Supplementary Note: Single and combined mutations in a 70-residue minibinder against a DUF4166 domain-containing protein from Vannielia litorea

The target is a DUF4166 domain-containing protein from the bacterium Vannielia litorea; the sequence used may be one domain of it.

Target sequence: MTSPFAEALGADFTRLPPAVQALHAGPGRWAGQAEVTRGSHPLARLGLALGHFPPAGRGPVTVEIAPEGQGEAWVRRFGTHEMRSHIAPGPVERIGAITVALRLTADPEGISIAIDSTRAFGLPIPGWLAPRSISREGVDAQGRFTFDIGARLPGGALLIRYTGWLAPA

The site combines a largely apolar helical stretch (Pro42, Leu43, Arg45, Leu46, Ala49, Leu50) with strand residues Ala120 and Leu153. Around these lie loop residues His41, His52, Phe121, Arg132, Pro154, Gly155 and the run from Leu123 to Leu129, which includes Trp128. All structures and binding outcomes described here were computed; none was measured.

Starting design: MPPPDPPETDAEALEALRAYFDEHPEFFAAPNLPILRRFYDTLDPDDPDDAELRREFEEYGGDYFRRRRR

The two are predicted to dock like this:
């Protein structure tokens, strides 16, 4: 069973740190700590609503990954807030009303995640208006999986950023 | 027509959003309105940027967002 990230990265996946490979090895349960920062600009707040993104704050996070169709269902829980997404081969991620086509780049320390295209309600968002990814996954000094996931609007305003770590639950 | 330059300011981003709504009126199609209404309800009419976006939603979404007039 190959995760959409592992499928997209091919041979490069096997060169990633063990914790990153484990996170993306398929179904599993993970727990850790996260900090969420939300953008405040009205356009950012629209995007946050379309994706049902979590409230700002620091606290526990869980991630449950399960098979769904040809991809994976990801249930991220930030405290009591549940954020659901579906990651299909491509990879393509649907988060609420938002769909993003992702482009992954691996290096020895982790994965950089770019957005190739964005749709809202199935409608294309042109590149000069679409969110720009500021996302990395990696490993900390303790060998734990780390994430620093976010996006900015083309004008530079923050949309969302969530950072933290995960370990097997 | 060449593609517009990416907006560099918040005001330019709002203007670009209007252009998008003009081109894609189906953004405000009926199935999408409940999500958009929840967002609209968070906008502060006394904040200049929020007020501008409220007016845009009222223009493109019509009476669904202007129900206080009823």

In the starting model, binder helix 1 lay near target His41, Leu43 and the Pro124–Trp128 loop, helix 2 covered target Phe121 and Leu46, and helix 3 approached target Pro42 and Arg45. Each round was compared with the best design so far, initially this one.

1. Round 1 tested p.Phe57Tyr in binder helix 3. The mutation was predicted to be strongly deleterious and was not kept. Phe57 had packed against target Leu46, whereas Tyr57 made only slight contact with it, although binder Arg38 gained contact with target His52. A likely reason is that the added hydroxyl suits an apolar leucine poorly.

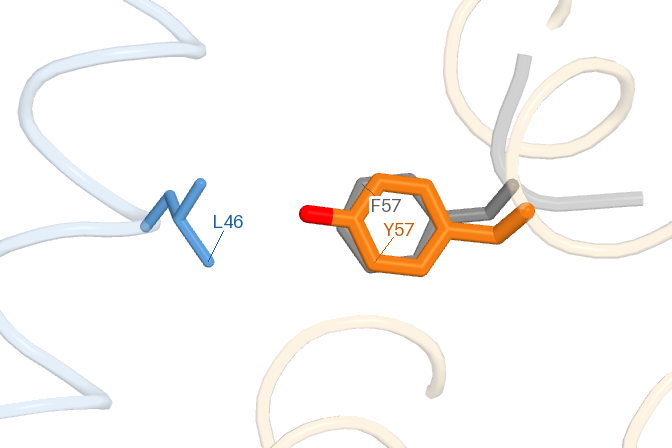
p.Phe57Tyr near target Leu46, with the old side chain in gray, the new one in orange and the target in blue. Dashes in these pictures mark polar contacts in a single prediction; the text goes by what most predictions agree on, which may be fewer bonds.

2. Round 2 combined p.Ile35Val + p.Arg38Gln + p.Leu43Glu, in helix 2 and the loop after it. The trio was less likely to bind, by the model, and was dropped. Val35 still packed on target Leu50 and Phe121, Gln38 just reached target His52, and residue 43 stayed at the margin of target Arg45. Binder His24 lost its packing on target Pro124. These contacts do not show which mutation was responsible.

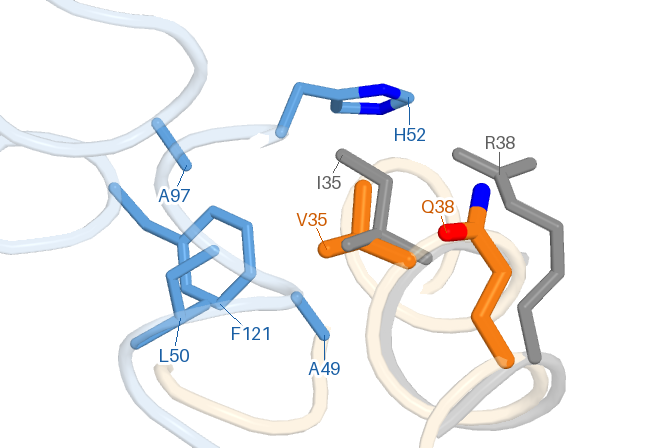
p.Ile35Val and p.Arg38Gln, with target Leu50, His52 and Phe121 among the residues drawn.

3. Round 3 combined p.Glu8Gln + p.Leu14Ala + p.Phe27Trp. Predicted binding was essentially neutral, so the best design so far stood. Residues 8 and 14, in the N-terminal loop and helix 1, had no steady target contact before or after. In the loop between helices 1 and 2, Phe27 had packed on target Phe121 and Leu123; the larger Trp27 also reached target Leu46, Leu50 and Ala120. Binder Tyr20 meanwhile lost its packing on target Ile125, which may have offset that gain.

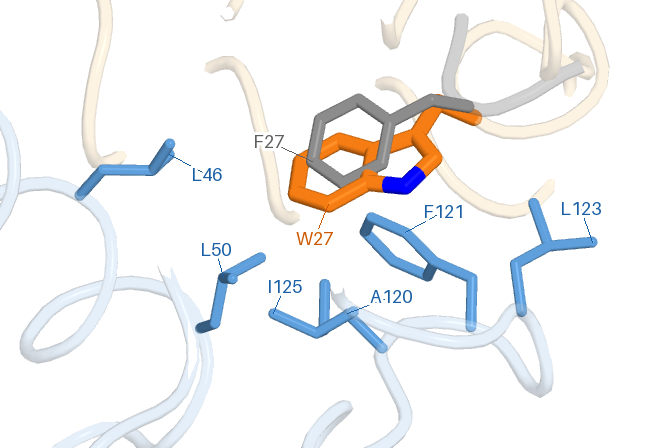
p.Phe27Trp among target Leu46, Leu50, Ala120, Phe121 and Leu123.

4. Round 4 tested p.Phe27Tyr at the same loop position. This mutation was predicted to be strongly deleterious and was rejected. The model could not place Tyr27 reliably, so the former packing on target Phe121 and Leu123 could no longer be counted on. The tyrosine hydroxyl is probably unwelcome in these apolar surroundings, whereas the indole of tryptophan had been tolerated in round 3.

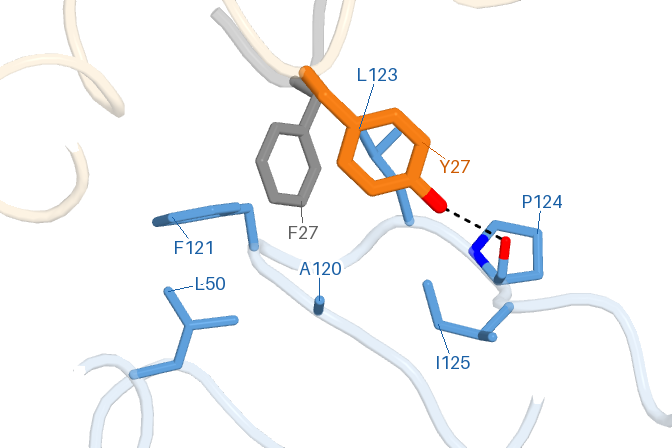
p.Phe27Tyr near target Phe121 and Leu123.

5. Round 5 tested p.Ala13Leu in binder helix 1. By the model, it left binding about where it was, and it was not adopted. Ala13 had only grazed target Leu43; Leu13 packed on both Leu43 and Leu129 of the target. The longer apolar side chain thus found partners, but the added contact brought no predicted advantage on its own.

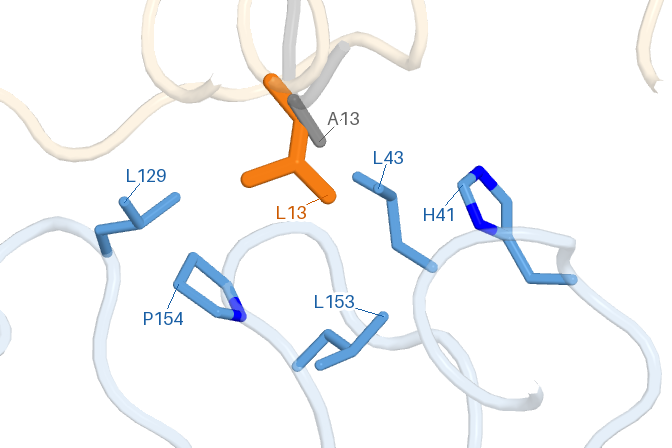
p.Ala13Leu near target Leu43 and Leu129.

6. Round 6 tested p.Pro7Tyr in the N-terminal loop. The outcome was again neutral, and the best design so far was retained. Pro7 had made only marginal contact with target Trp128, Pro154 and Gly155, and Tyr7 made no steady contact at all. With so little to lose, a flat result is unsurprising.

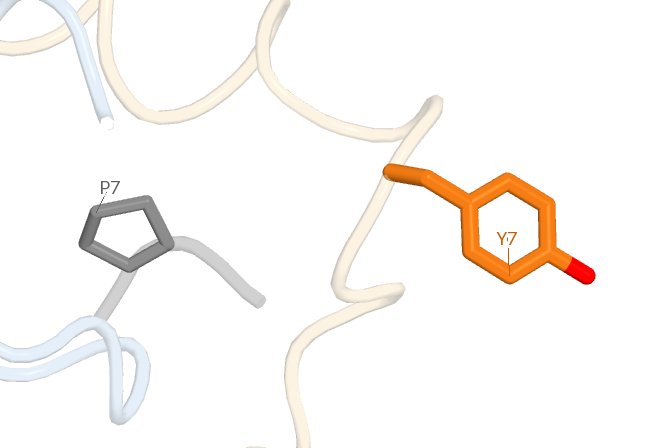
p.Pro7Tyr, with the old binder laid onto the new pose and no target residue close enough to be drawn.

7. Round 7 combined p.Tyr20Phe + p.Glu26Gln + p.Asn32Gly. The combination was predicted to be strongly deleterious and was discarded. In helix 1, the Tyr20 side chain had hydrogen-bonded to the backbone of target Pro124; Phe20 lacks the hydroxyl and lost that bond, while packing on target Leu123, Ile125, Pro126 and Leu129. Gln26 kept its contact with target Leu123, but Gly32, in helix 2, retained only a trace of Asn32's packing on target Phe121. The lost hydrogen bond may have mattered, though the three effects were not separated.

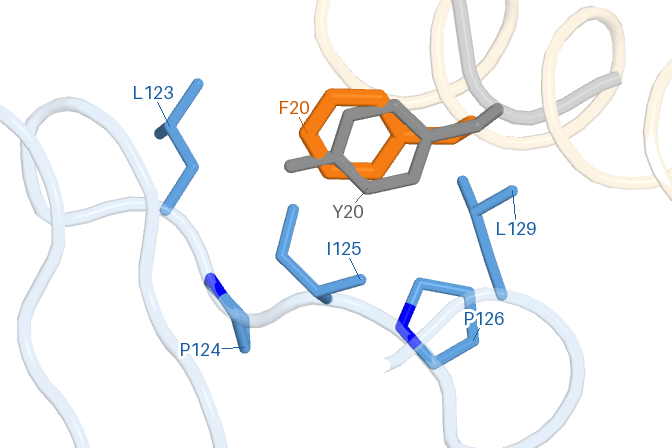
p.Tyr20Phe near target Pro124, Ile125 and Leu129.

8. Round 8 combined p.Pro4Arg + p.Asp10Ser + p.Ala13Leu. The trio was predicted to be beneficial, and all three mutations were carried forward. Arg4, in the N-terminal loop, had weaker contact with target Trp128 than Pro4. In helix 1, Ser10 preserved the hydrogen bond to target His41, and Leu13 packed on target His41, Leu43 and Leu153. Since p.Ala13Leu alone had been neutral, the improvement cannot be assigned to it, and the other two were never tested singly.

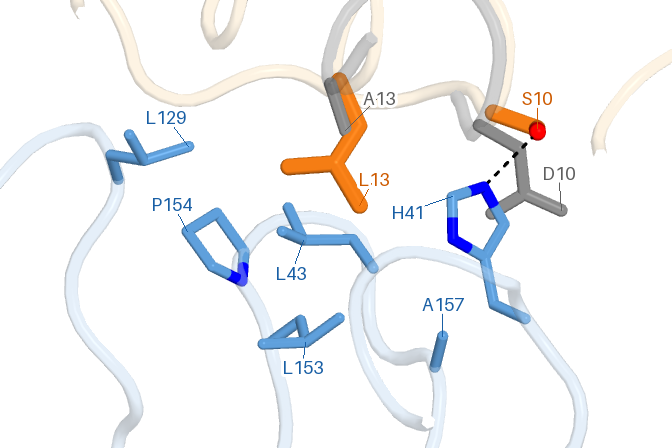
p.Asp10Ser and p.Ala13Leu near target His41, Leu43 and Leu153.

9. Round 9 tested p.Phe39Trp in helix 2. It was far less likely to bind, by the model, and Phe39 was kept. Trp39 still packed on target Arg45, Leu46 and Ala49, and added packing and a hydrogen bond to the backbone of target Pro42. Elsewhere, binder Leu13, His24 and Asp49 lost packing on target His41, Pro124 and Pro42, respectively. The bulkier ring may have disturbed the surrounding fit despite its own extra contacts.

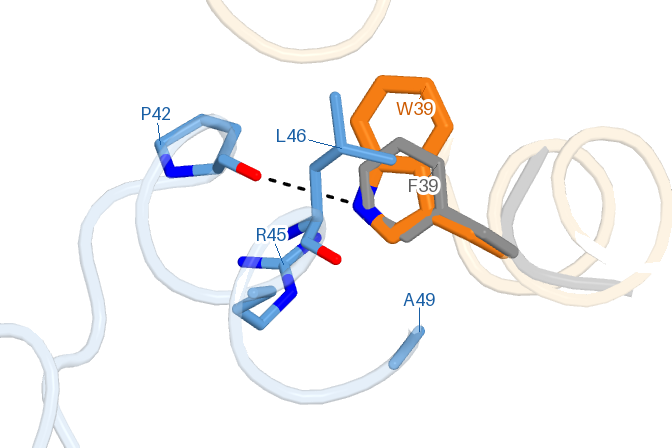
p.Phe39Trp near target Pro42, Arg45, Leu46 and Ala49.

10. Round 10 combined p.Met1Pro + p.Ile35Arg + p.Leu36Ala. Together they were predicted to be strongly deleterious and were not kept. Residue 1 had no steady target contact in either model. In helix 2, Arg35 gave up Ile35's packing on target Leu50 but kept that on Phe121, while Ala36 only skimmed Phe121, where Leu36 had packed. Charge at position 35 and lost bulk at position 36 could both have hurt.

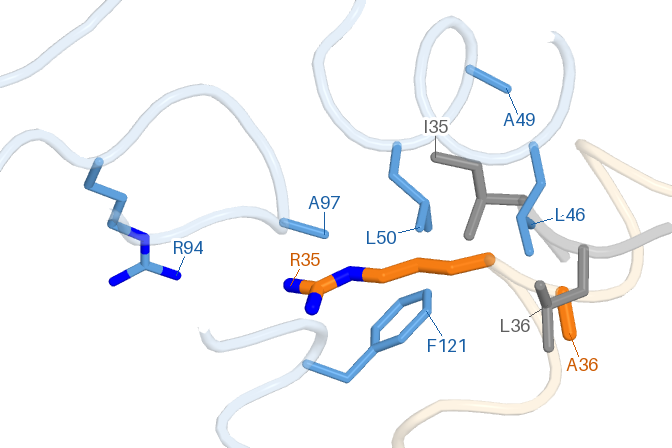
p.Ile35Arg and p.Leu36Ala near target Leu50 and Phe121.

11. Round 11 tested p.Leu36Pro. The single mutation was predicted to be strongly deleterious and was rejected. Leu36 had packed on target Phe121; Pro36 could not be placed with confidence. Proline commonly disrupts helices, so damage to helix 2 is a plausible cause alongside the lost contact.

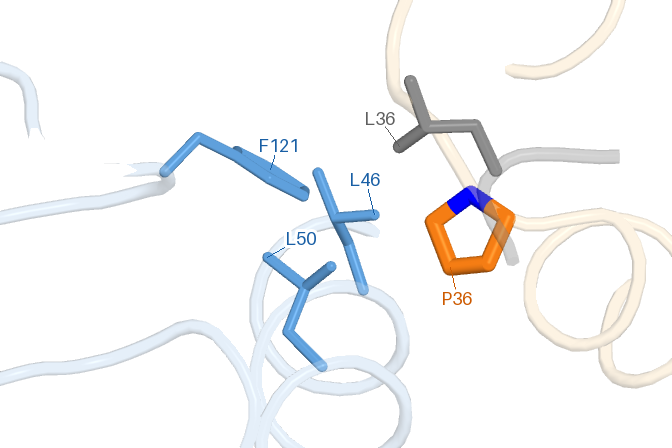
p.Leu36Pro near target Leu46, Leu50 and Phe121.

12. Round 12 tested p.Pro6Ile in the N-terminal loop. It was predicted to be beneficial and was carried forward. In the best design so far, Pro6 had made only light contact with target Trp128, Arg132 and Pro154; Ile6 packed on Trp128 and Pro154. Binder Pro7 also gained packing on target Trp128, and Leu13 on target Pro154. A larger apolar side chain probably suits this patch better.

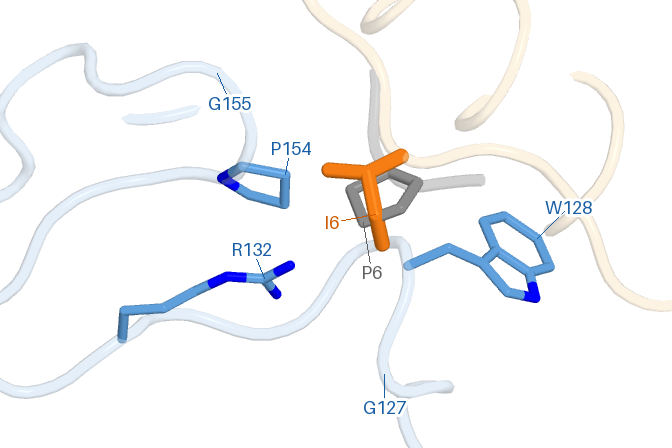
p.Pro6Ile near target Trp128, Arg132 and Pro154.

13. Round 13 tested p.Asp49Asn in helix 3. The model rated it strongly deleterious, and Asp49 stayed. Asp49 had packed on target Pro42, which Asn49 hardly met. Binder Ile6 and Leu14 also lost packing on target Trp128 and His41, although Ser10 gained packing on His41. The mutation removes a negative charge at nearly constant size, but the contacts do not fully explain so large a drop.

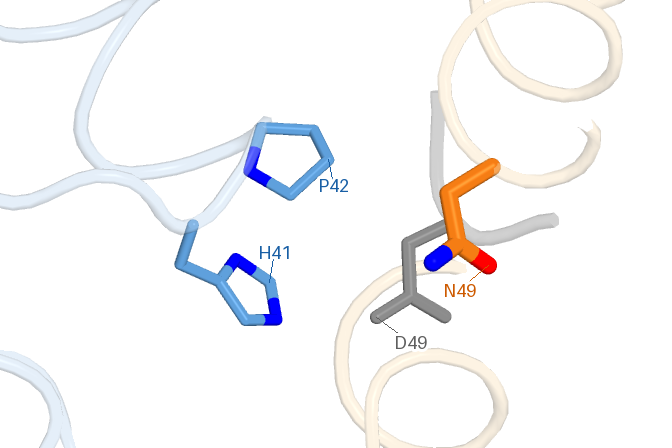
p.Asp49Asn near target His41 and Pro42.

14. Round 14 tested p.Leu53Phe, also in helix 3. Binding was predicted to be less likely, and the mutation was dropped. Phe53 still packed on target Pro42, and binder Phe39 gained contact there. However, binder Leu13 lost packing on target Leu153 and Pro154, and Leu14 lost its packing on target His41. The larger ring may have shifted the binder slightly.

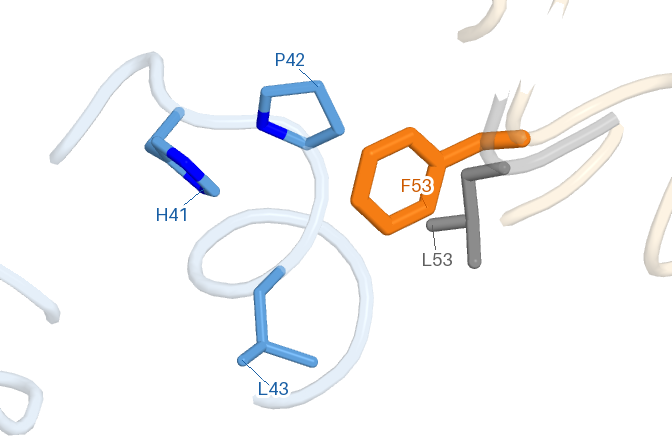
p.Leu53Phe near target His41, Pro42 and Leu43.

15. Round 15 combined p.Ser10Ala + p.Leu17Tyr + p.Leu36Thr. The set was predicted to be strongly deleterious and was set aside. Ala10 hydrogen-bonded to target His41 through its backbone, and Tyr17 packed on target Leu43 and Leu129 with a new hydrogen bond to the Leu129 backbone. Thr36 still packed on target Phe121. Binder Ile6, Tyr20 and His24 lost packing on target Trp128, Leu129 and Pro124, respectively. Which mutation did the harm is unresolved.

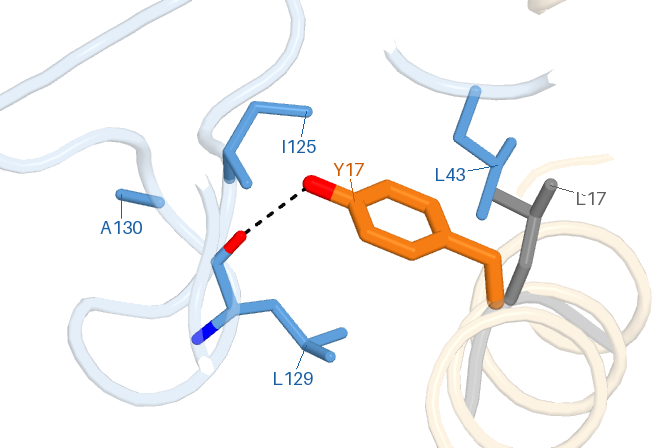
p.Leu17Tyr near target Leu43 and Leu129.

16. Round 16 combined p.Leu13Phe + p.Leu14Phe + p.Glu26Phe. This trio, too, was predicted to be strongly deleterious and was not retained. Phe13 packed on target Leu43 and Leu129 but lost Leu13's contacts with His41, Leu153 and Pro154. Phe14 left target His41 for a slight touch on Pro42, and Phe26 barely met target Leu123. Binder Pro7 also lost its backbone hydrogen bond with target Gly155. Three added rings may have been too bulky here, but their effects cannot be separated.

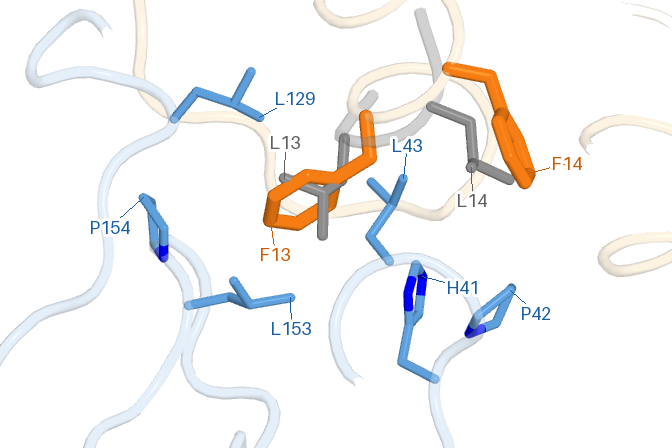
p.Leu13Phe and p.Leu14Phe near target His41, Leu43, Leu153 and Pro154.

The best design overall was that of round 12, carrying p.Pro4Arg + p.Pro6Ile + p.Asp10Ser + p.Ala13Leu. It was predicted to be far more likely to bind than the starting design.

Final design: MPPRDIPETSAELLEALRAYFDEHPEFFAAPNLPILRRFYDTLDPDDPDDAELRREFEEYGGDYFRRRRR

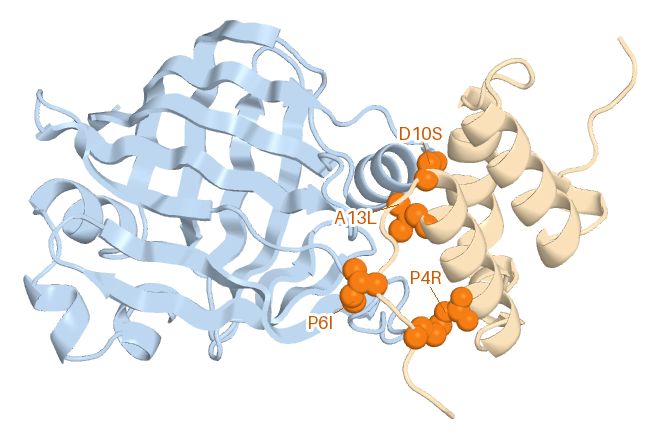
The whole final complex, with the target in pale blue, the binder in pale orange and the side chains that differ from the start as orange spheres.

The predictions favor a binder that meets this target with closely fitted apolar side chains and a few well-placed polar ones. Beside target Phe121, position 27 favors phenylalanine; tryptophan was tolerated in combination, but tyrosine was not tolerated. Phenylalanine is also favored at positions 39 and 57 around target Leu46, over tryptophan and tyrosine respectively. Position 36 favors leucine: proline failed alone, while alanine and threonine failed only in combinations. Near target Trp128 and Pro154, isoleucine at position 6 is favored over proline. Leucine at position 13 belongs to the best design, though its separate contribution is unproven. Near target Pro42, the predictions favor aspartate at position 49 and leucine at position 53. Tyr20, with its hydrogen bond to the Pro124 backbone, seems worth keeping, although its loss was tested only alongside other mutations. What to avoid, on this evidence, is a hydroxyl added to the phenylalanines at positions 27 and 57, proline within helix 2, and extra aromatic bulk at positions 39 and 53, even where it adds or preserves local contacts.